Side chains at the interface of a minibinder and a MarR family regulator

A proline stands out on the surface of the target, a MarR family transcriptional regulator. Its ring lies between a valine and a tyrosine, and a glycine, a histidine and several acidic side chains complete the neighbourhood. The binder is a 93-residue miniprotein that faces this site with its first two helices. All the complexes described here are computed models, and the binding outcomes drawn from them are predictions, not measurements.

Target sequence: MVSDREAQSGPQEYRLGHLLQHAQAKLARKSAEALVPYGVDGRELAVLVVLADEETLSQAEAAGRLGVDRTTMVALVDGLEDHGLVERRRDPQDRRRNIVRLTDAGLVCLERAEEARRAAERRFLAPLDEQAAAALLRALRMLVVEEPTVK

Starting binder sequence: SREAEVELMTRAINGLEELLKKLEAAAEAGNPNANEDFEYFIELLREFAEKHLPKIDVEKLAKEYKGQGLSAKEVGQKIFQILAQASKELAAQ

Structure prediction before any mutation:
């Protein structure tokens, strides 16, 4: 909905980095739009995803998994708790740890919002036929495999 | 909690209002994809209603308004107004 002008043919040269930057920006915008009805943004959704993978994580452990600093994680968890999507409680066996987990509402939100995010990805890929979209995903997977993957 | 549900609904409807304003501005500026963008906005309104205001059947309203000859922009604007008013009423309970 914001201008999404793509590569222009003719004498102009479009470099790979330029195409990747604009494709990522377009995907991020479409994903963010898809999440609006659920009242969460992409970083908040990422927190819900991490918390769904394990029943009990401290705030610090979740921040580590997401690769965000602790101040950012506190703000994200505060907002999610205010919306009833997560809950915090002090670890009864270590009072220095705050355990964070999904509420029932958080699980429902995660399921709905993640499905919406996946649908937005399909819409982003829609200009490509099925074979081209599959080839794109395979190529991107090959390109990222050789980097350190712990994040 | 009911208070948390209302806050999440309020954040969502406020986000939809911001998106509507952007779509309206783009259409005024001559966006060639305005119709398609408003059709998607109507879909976002349907998802919002399904979660927060399930008694409001957005698909039915959209079909009725289109049958009256309204554009996708006009349909999106009218349905947003209905959902925004219903959201206010629910939040005030």
């Amino acid at each position: 909905m914001v201008s999404d002008r793509e590569a222009q043919s003719g004498p102009q040269e479009y470099r790979l980095g330029h195409l990747l930057q604009h494709a990522q920006a377009k995907l991020a915008r479409k994903s963010a739009e898809a999440l609006v009805p659920y009242g969460v943004d992409g970083r908040e959704l990422a927190v819900l995803v991490v918390l769904a993978d394990e029943e009990t994580l401290s705030q610090a452990e979740a921040a580590g998994r997401l690769g965000v600093d602790r101040t950012t994680m506190v703000a994200l968890v505060d907002g999610l708790e205010d919306h009833g999507l997560v809950e915090r409680r002090r670890d009864p066996q270590d009072r220095r740890r705050n355990i964070v987990r999904l509420t029932d509402a958080g699980l429902v939100c995660l399921e709905r919002a993640e499905e919406a995010r996946r649908a937005a990805e399909r819409r982003f890929l829609a200009p490509l036929d099925e074979q081209a979209a599959a080839a794109l995903l395979r190529a991107l997977r090959m390109l990222v495999v050789e980097e350190p993957t712990v994040k | 909690s009911r208070e948390a549900e209302v806050e999440l609904m309020t954040r969502a409807i406020n986000g939809l209002e911001e998106l509507l304003k952007k779509l309206e501005a783009a259409a005024e500026a001559g966006n060639p994809n305005a119709n398609e963008d408003f059709e998607y906005f109507i879909e976002l309104l349907r998802e919002f209603a399904e979660k927060h205001l399930p008694k409001i059947d957005v698909e039915k309203l959209a079909k009725e308004y289109k049958g009256q000859g309204l554009s996708a922009k006009e349909v999106g604007q009218k349905i947003f107004q209905i959902l925004a008013q219903a959201s206010k009423e629910l939040a005030a309970q």

Each trial makes one mutation in the working design, meaning the best design so far, and is judged against it.

We begin with F48I. Binder Phe48, on helix 2, only grazes target Pro37. The modelled interaction gets much weaker, and the variant cannot be placed reliably on the target. So light a contact does not explain so large a loss.

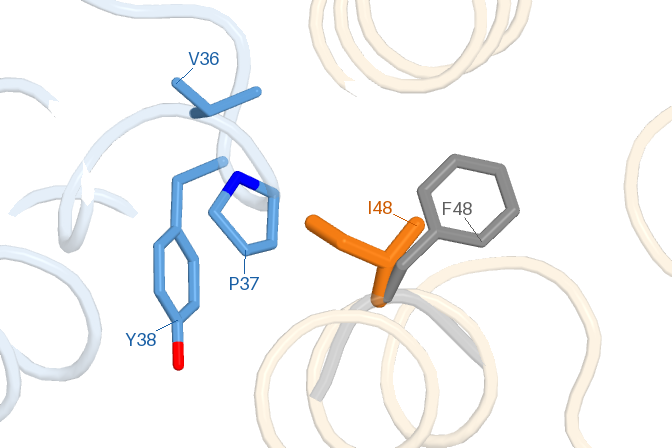
F48I overlaid on the working design's pose, with the old side chain gray, the new one orange, and target Val36, Pro37 and Tyr38 blue. Each close-up shows one of several predicted models, with close polar atoms joined by dashes; the text follows the consensus of the predictions, so the two can differ.

G15W alters helix 1, where binder Gly15 lies just within reach of target Val36. This variant is expected to be a far weaker binder. No dependable arrangement of the complex emerges, perhaps because the helix passes too close to the target to admit a large side chain.

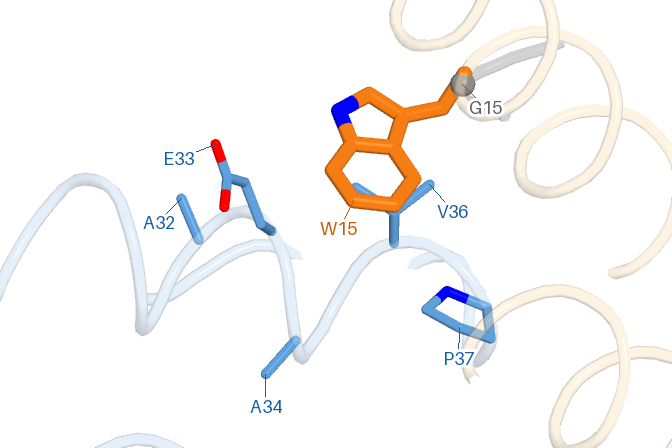
G15W overlaid on the working design's pose, beside target Glu33, Val36 and Pro37.

R11S replaces binder Arg11 of helix 1, which hydrogen bonds to the backbone of target Gly39, rests against Gly39 and His83, and forms salt bridges with Asp41 and Glu44. The modelled interaction gets weaker. Serine merely brushes Gly39 and His83, and the loss probably reflects a side chain that has neither the reach nor the charge for the polar contacts.

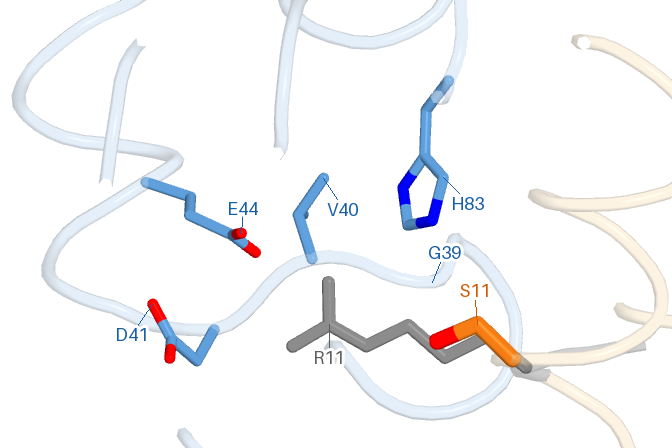
R11S among target Gly39, Asp41, Glu44 and His83.

With F48H, histidine takes the place of the binder phenylalanine at the edge of target Pro37. A much weaker binder is expected. Histidine touches the proline just as faintly, so the contacts leave the result unexplained.

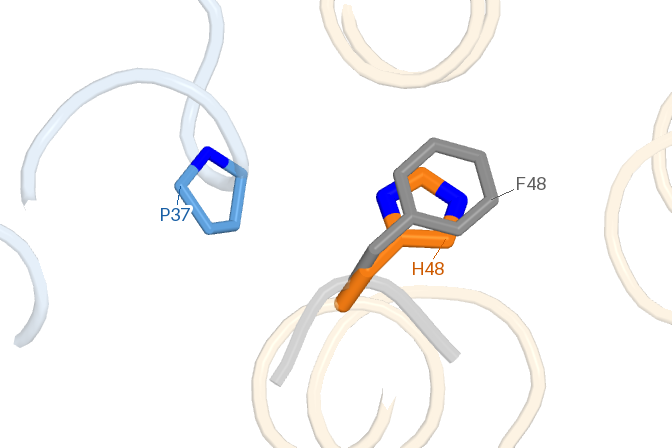
F48H next to target Pro37.

E47A shortens binder Glu47, a helix 2 residue that leans on target Pro37 and hydrogen bonds to Tyr38. The modelled interaction gets stronger, and E47A enters the working design. Alanine keeps the proline contact and gives up the hydrogen bond. Possibly that bond does not repay the cost of drawing a carboxylate partly out of water beside a nonpolar ring.

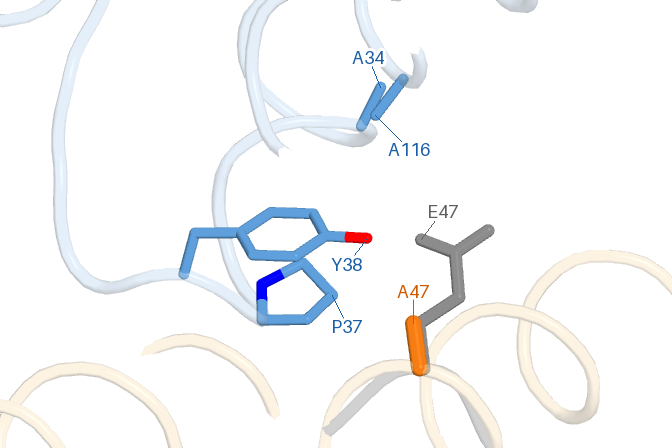
E47A with target Ala34, Pro37 and Tyr38.

In L19P, the residue changed is binder Leu19, which lies on helix 1 against target Glu33. The result is expected to be a weaker binder. Proline makes no lasting contact with the target, and since it lacks a backbone NH it may also disturb the helix.

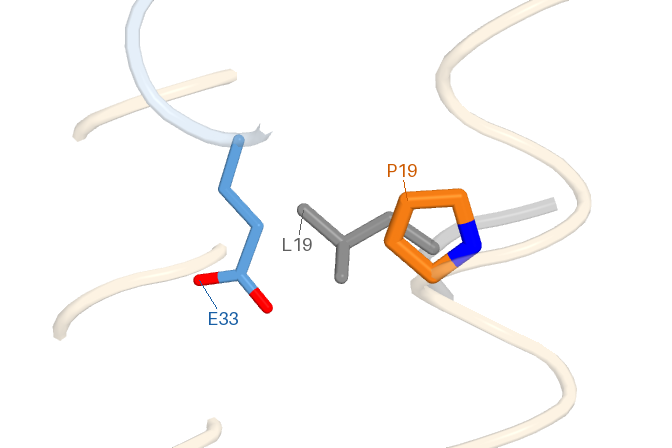
L19P near target Glu33.

R11K exchanges one basic residue for another at the binder position that pairs with target Asp41 and Glu44. The modelled interaction stays about the same, and the working design keeps arginine. Lysine retains the Gly39 hydrogen bond, the contacts with Gly39 and His83, and the Glu44 salt bridge. A long, positive side chain thus appears sufficient even without the bridge to Asp41.

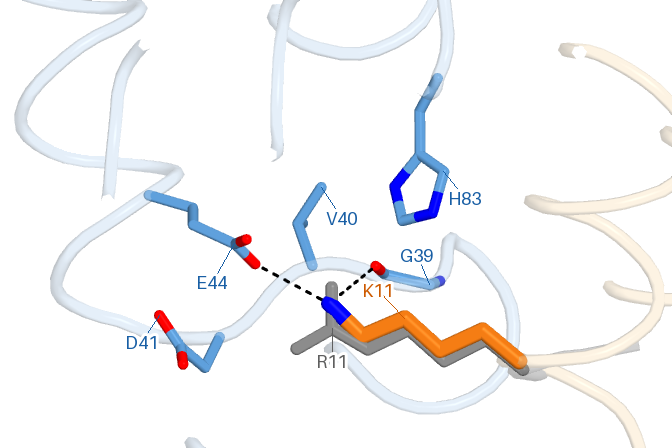
R11K facing target Gly39, Asp41, Glu44 and His83.

G15Q puts a flexible, polar side chain on binder Gly15, which scarcely meets target Val36. Here the modelled interaction becomes far weaker. Glutamine does settle against Val36, a reminder that added contact need not be favourable. Together with the tryptophan result, this suggests that space is tight at this position.

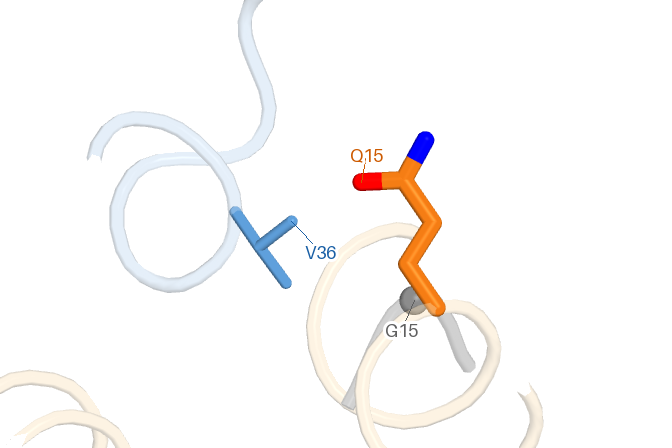
G15Q beside target Val36.

R11L substitutes a hydrocarbon side chain for the binder arginine that reaches past target Gly39 and His83 to the two acids. The variant is expected to be a much weaker binder. Only the packing against Gly39 survives. Leucine may shield nearby polar groups from water while offering them no partner, which little serine would do less.

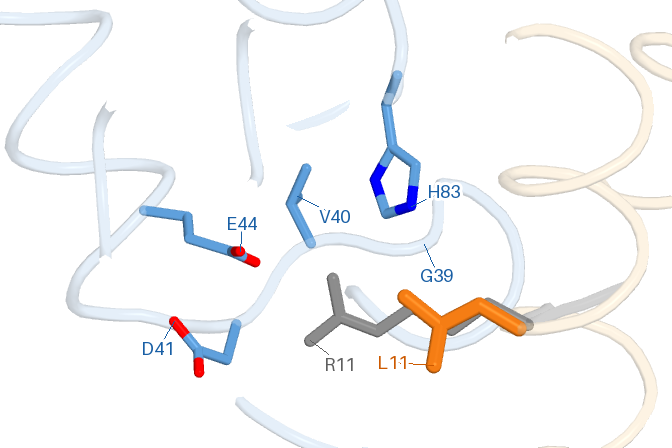
R11L with target Gly39, Asp41, Glu44 and His83.

R11Y tests an aromatic ring in place of the same arginine, with its salt bridges and backbone hydrogen bond. The modelled interaction weakens greatly. Tyrosine lies against target Gly39 and His83 but makes none of the polar contacts, so packing alone seems no substitute for charge.

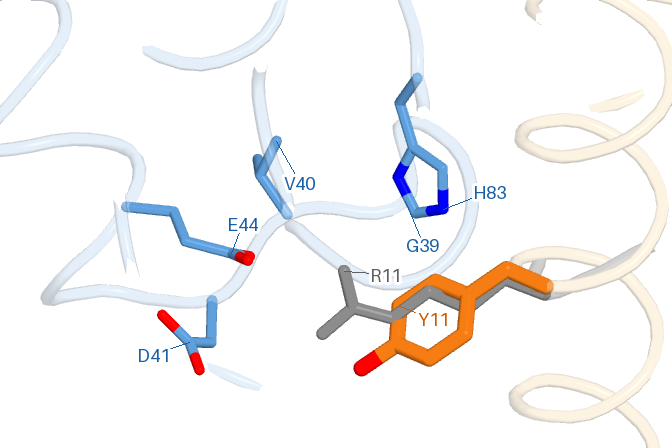
R11Y alongside target Gly39, Asp41, Glu44 and His83.

L19K introduces a positive charge where binder Leu19 rests on target Glu33. This is expected to give a far weaker binder. Although the charges are opposite, the model finds no convincing way to seat the variant. Leucine may be valued for its nonpolar packing, which neither lysine nor proline reproduces.

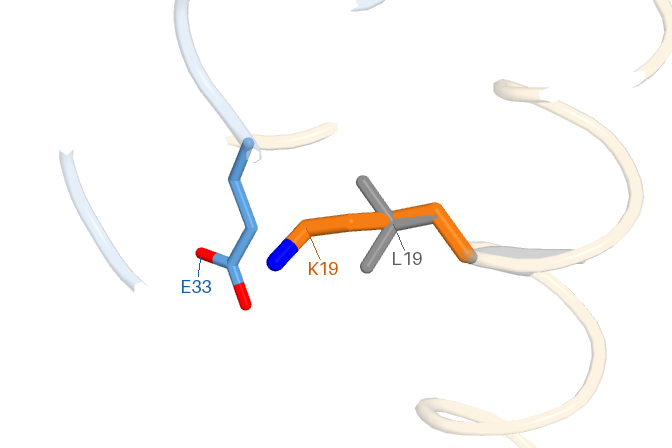
L19K overlaid on the working design's pose, near target Glu33.

E7K reverses the charge of binder Glu7, on helix 1 at the fringe of target Asp82 and His83. A stronger binder is expected, and the working design now carries E7K+E47A. Lys7 lies against Asp82 and forms a salt bridge with it. The likely gain comes from turning a repulsion between two acids into an attraction.

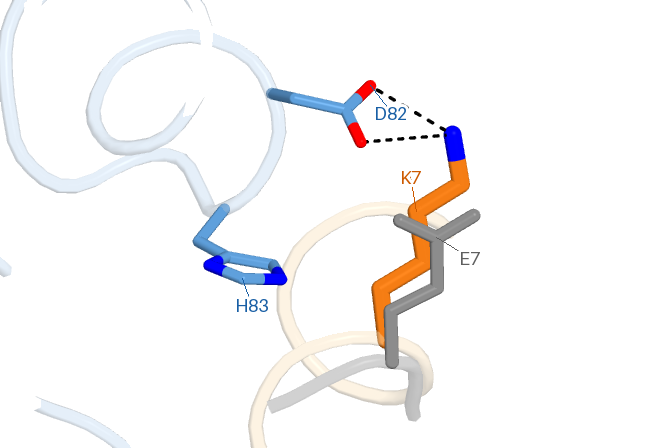
E7K beside target Asp82 and His83.

H52F changes binder His52, a helix 2 residue in slight contact with target Pro37. The modelled interaction is essentially unchanged, so histidine stays. Phenylalanine skims Pro37 and Tyr38, and the position is probably too peripheral for this exchange to matter.

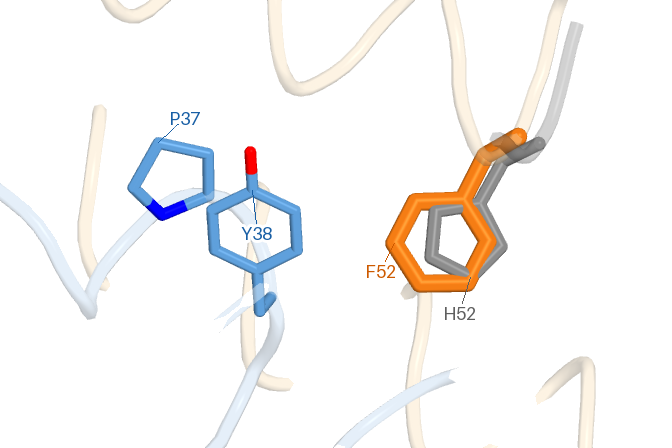
H52F with target Pro37 and Tyr38.

F48I is now tried in the E7K+E47A background, where binder Phe48 sits more fully against target Pro37. Once more the modelled interaction gets much weaker, and the binder's placement is uncertain. Isoleucine branches close to the backbone and may fit poorly in this part of the binder, though the contacts cannot confirm that.

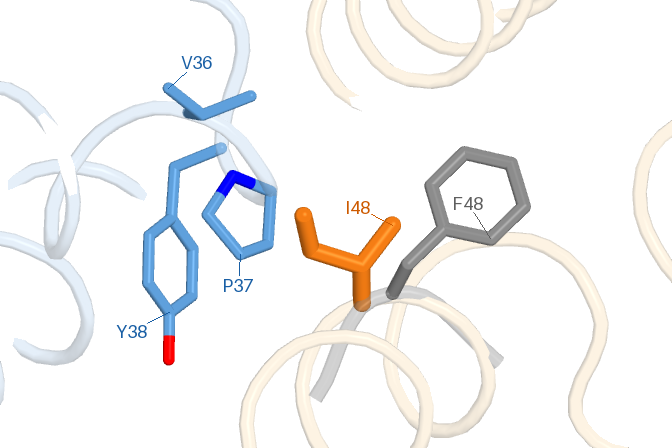
F48I overlaid on the pose of the E7K+E47A design, with target Val36, Pro37 and Tyr38.

F48P puts proline at that same binder position, against target Pro37. The variant is expected to bind about as strongly as the working design, which retains phenylalanine. Pro48 keeps the contact with Pro37, binder Leu16 gains one, and binder Ala47 shifts from target Pro37 to Tyr38. This rearrangement may compensate for the missing phenyl ring. In any case, a simple need for an aromatic residue cannot account for the isoleucine and histidine results.

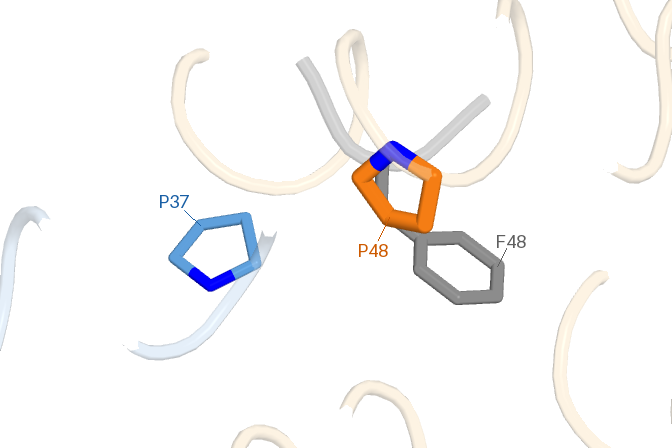
F48P against target Pro37.

A12W enlarges binder Ala12, whose methyl group on helix 1 meets target Pro37. The modelled interaction becomes much weaker. The complex has no trustworthy geometry, most likely because an indole ring cannot fit a space suited to a methyl group.

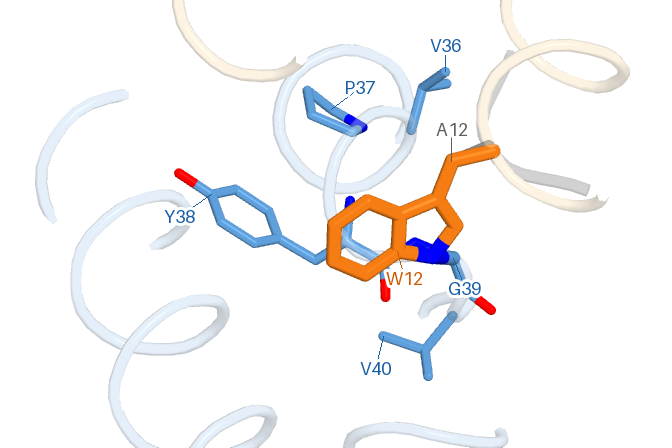
A12W near target Val36, Pro37, Tyr38 and Gly39.

L8K concerns binder Leu8, which nestles on helix 1 among target Gly39, His83 and Leu85. A far weaker binder is expected, and the model cannot settle where it sits. Burying a charge in this largely nonpolar contact is the probable cost.

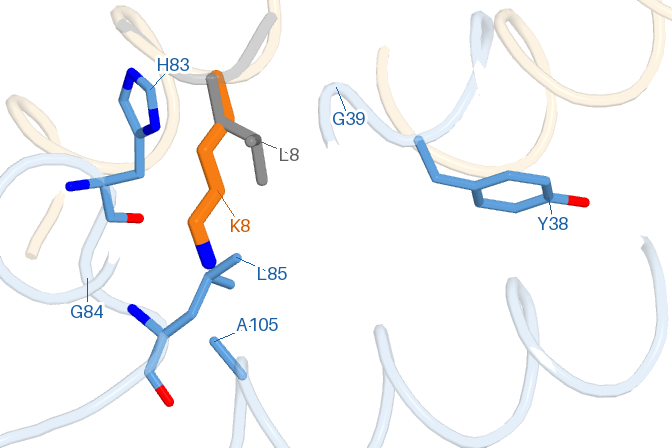
L8K overlaid on the working design's pose, among target Gly39, His83 and Leu85.

A4G removes the methyl group with which binder Ala4, early in helix 1, touches target His83. The modelled interaction holds roughly level, and alanine is retained. Glycine lightly brushes target Asp82, His83 and Gly84. Elsewhere, binder His52 gains a hydrogen bond to the backbone of target Pro37, while binder Arg11 loses its packing against His83. These changes may offset one another.

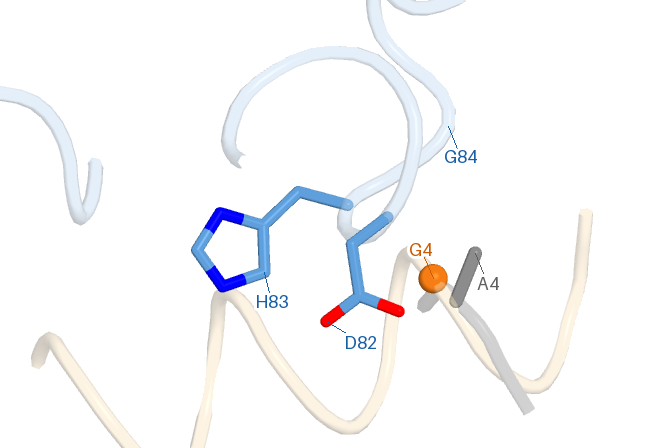
A4G with target Asp82, His83 and Gly84.

The best design of the series is E7K+E47A. Its interface is modelled with confidence, and it is expected to be a much stronger binder than the starting design.

Final binder sequence: SREAEVKLMTRAINGLEELLKKLEAAAEAGNPNANEDFEYFIELLRAFAEKHLPKIDVEKLAKEYKGQGLSAKEVGQKIFQILAQASKELAAQ

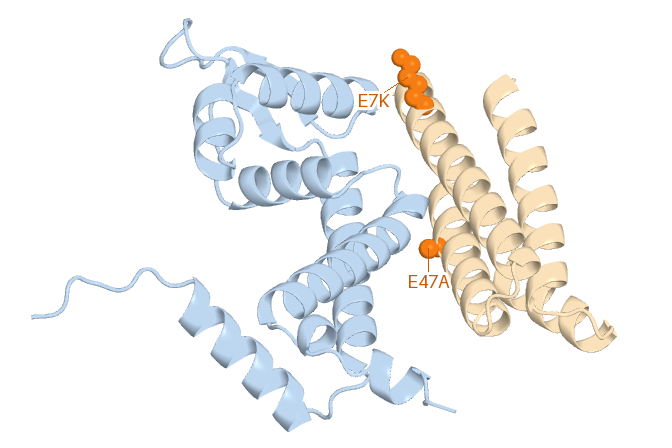
The whole final complex, with the target pale blue, the binder pale orange, and the side chains changed by E7K+E47A as orange spheres.

Against this target, the predictions favour positive charge on helix 1 where it can reach the acids. Binder position 11 calls for arginine or lysine, to pair with target Glu44 and hydrogen bond to the Gly39 backbone, and position 7 does better with lysine than glutamate opposite target Asp82. Lysine is to be avoided at positions 8 and 19, where leucine is favoured against the target's Gly39, His83 and Leu85 patch and against Glu33, respectively. Proline at 19 is also disfavoured.

Around target Val36 and Pro37, the predictions favour a close, nonpolar fit: glycine at binder position 15 and alanine at 12, with no bulky replacements, and alanine over glutamate at 47. Position 48 accepts phenylalanine or proline but not isoleucine or histidine, for reasons the contacts leave open. At the margins, glycine at 4 and phenylalanine at 52 make little predicted difference.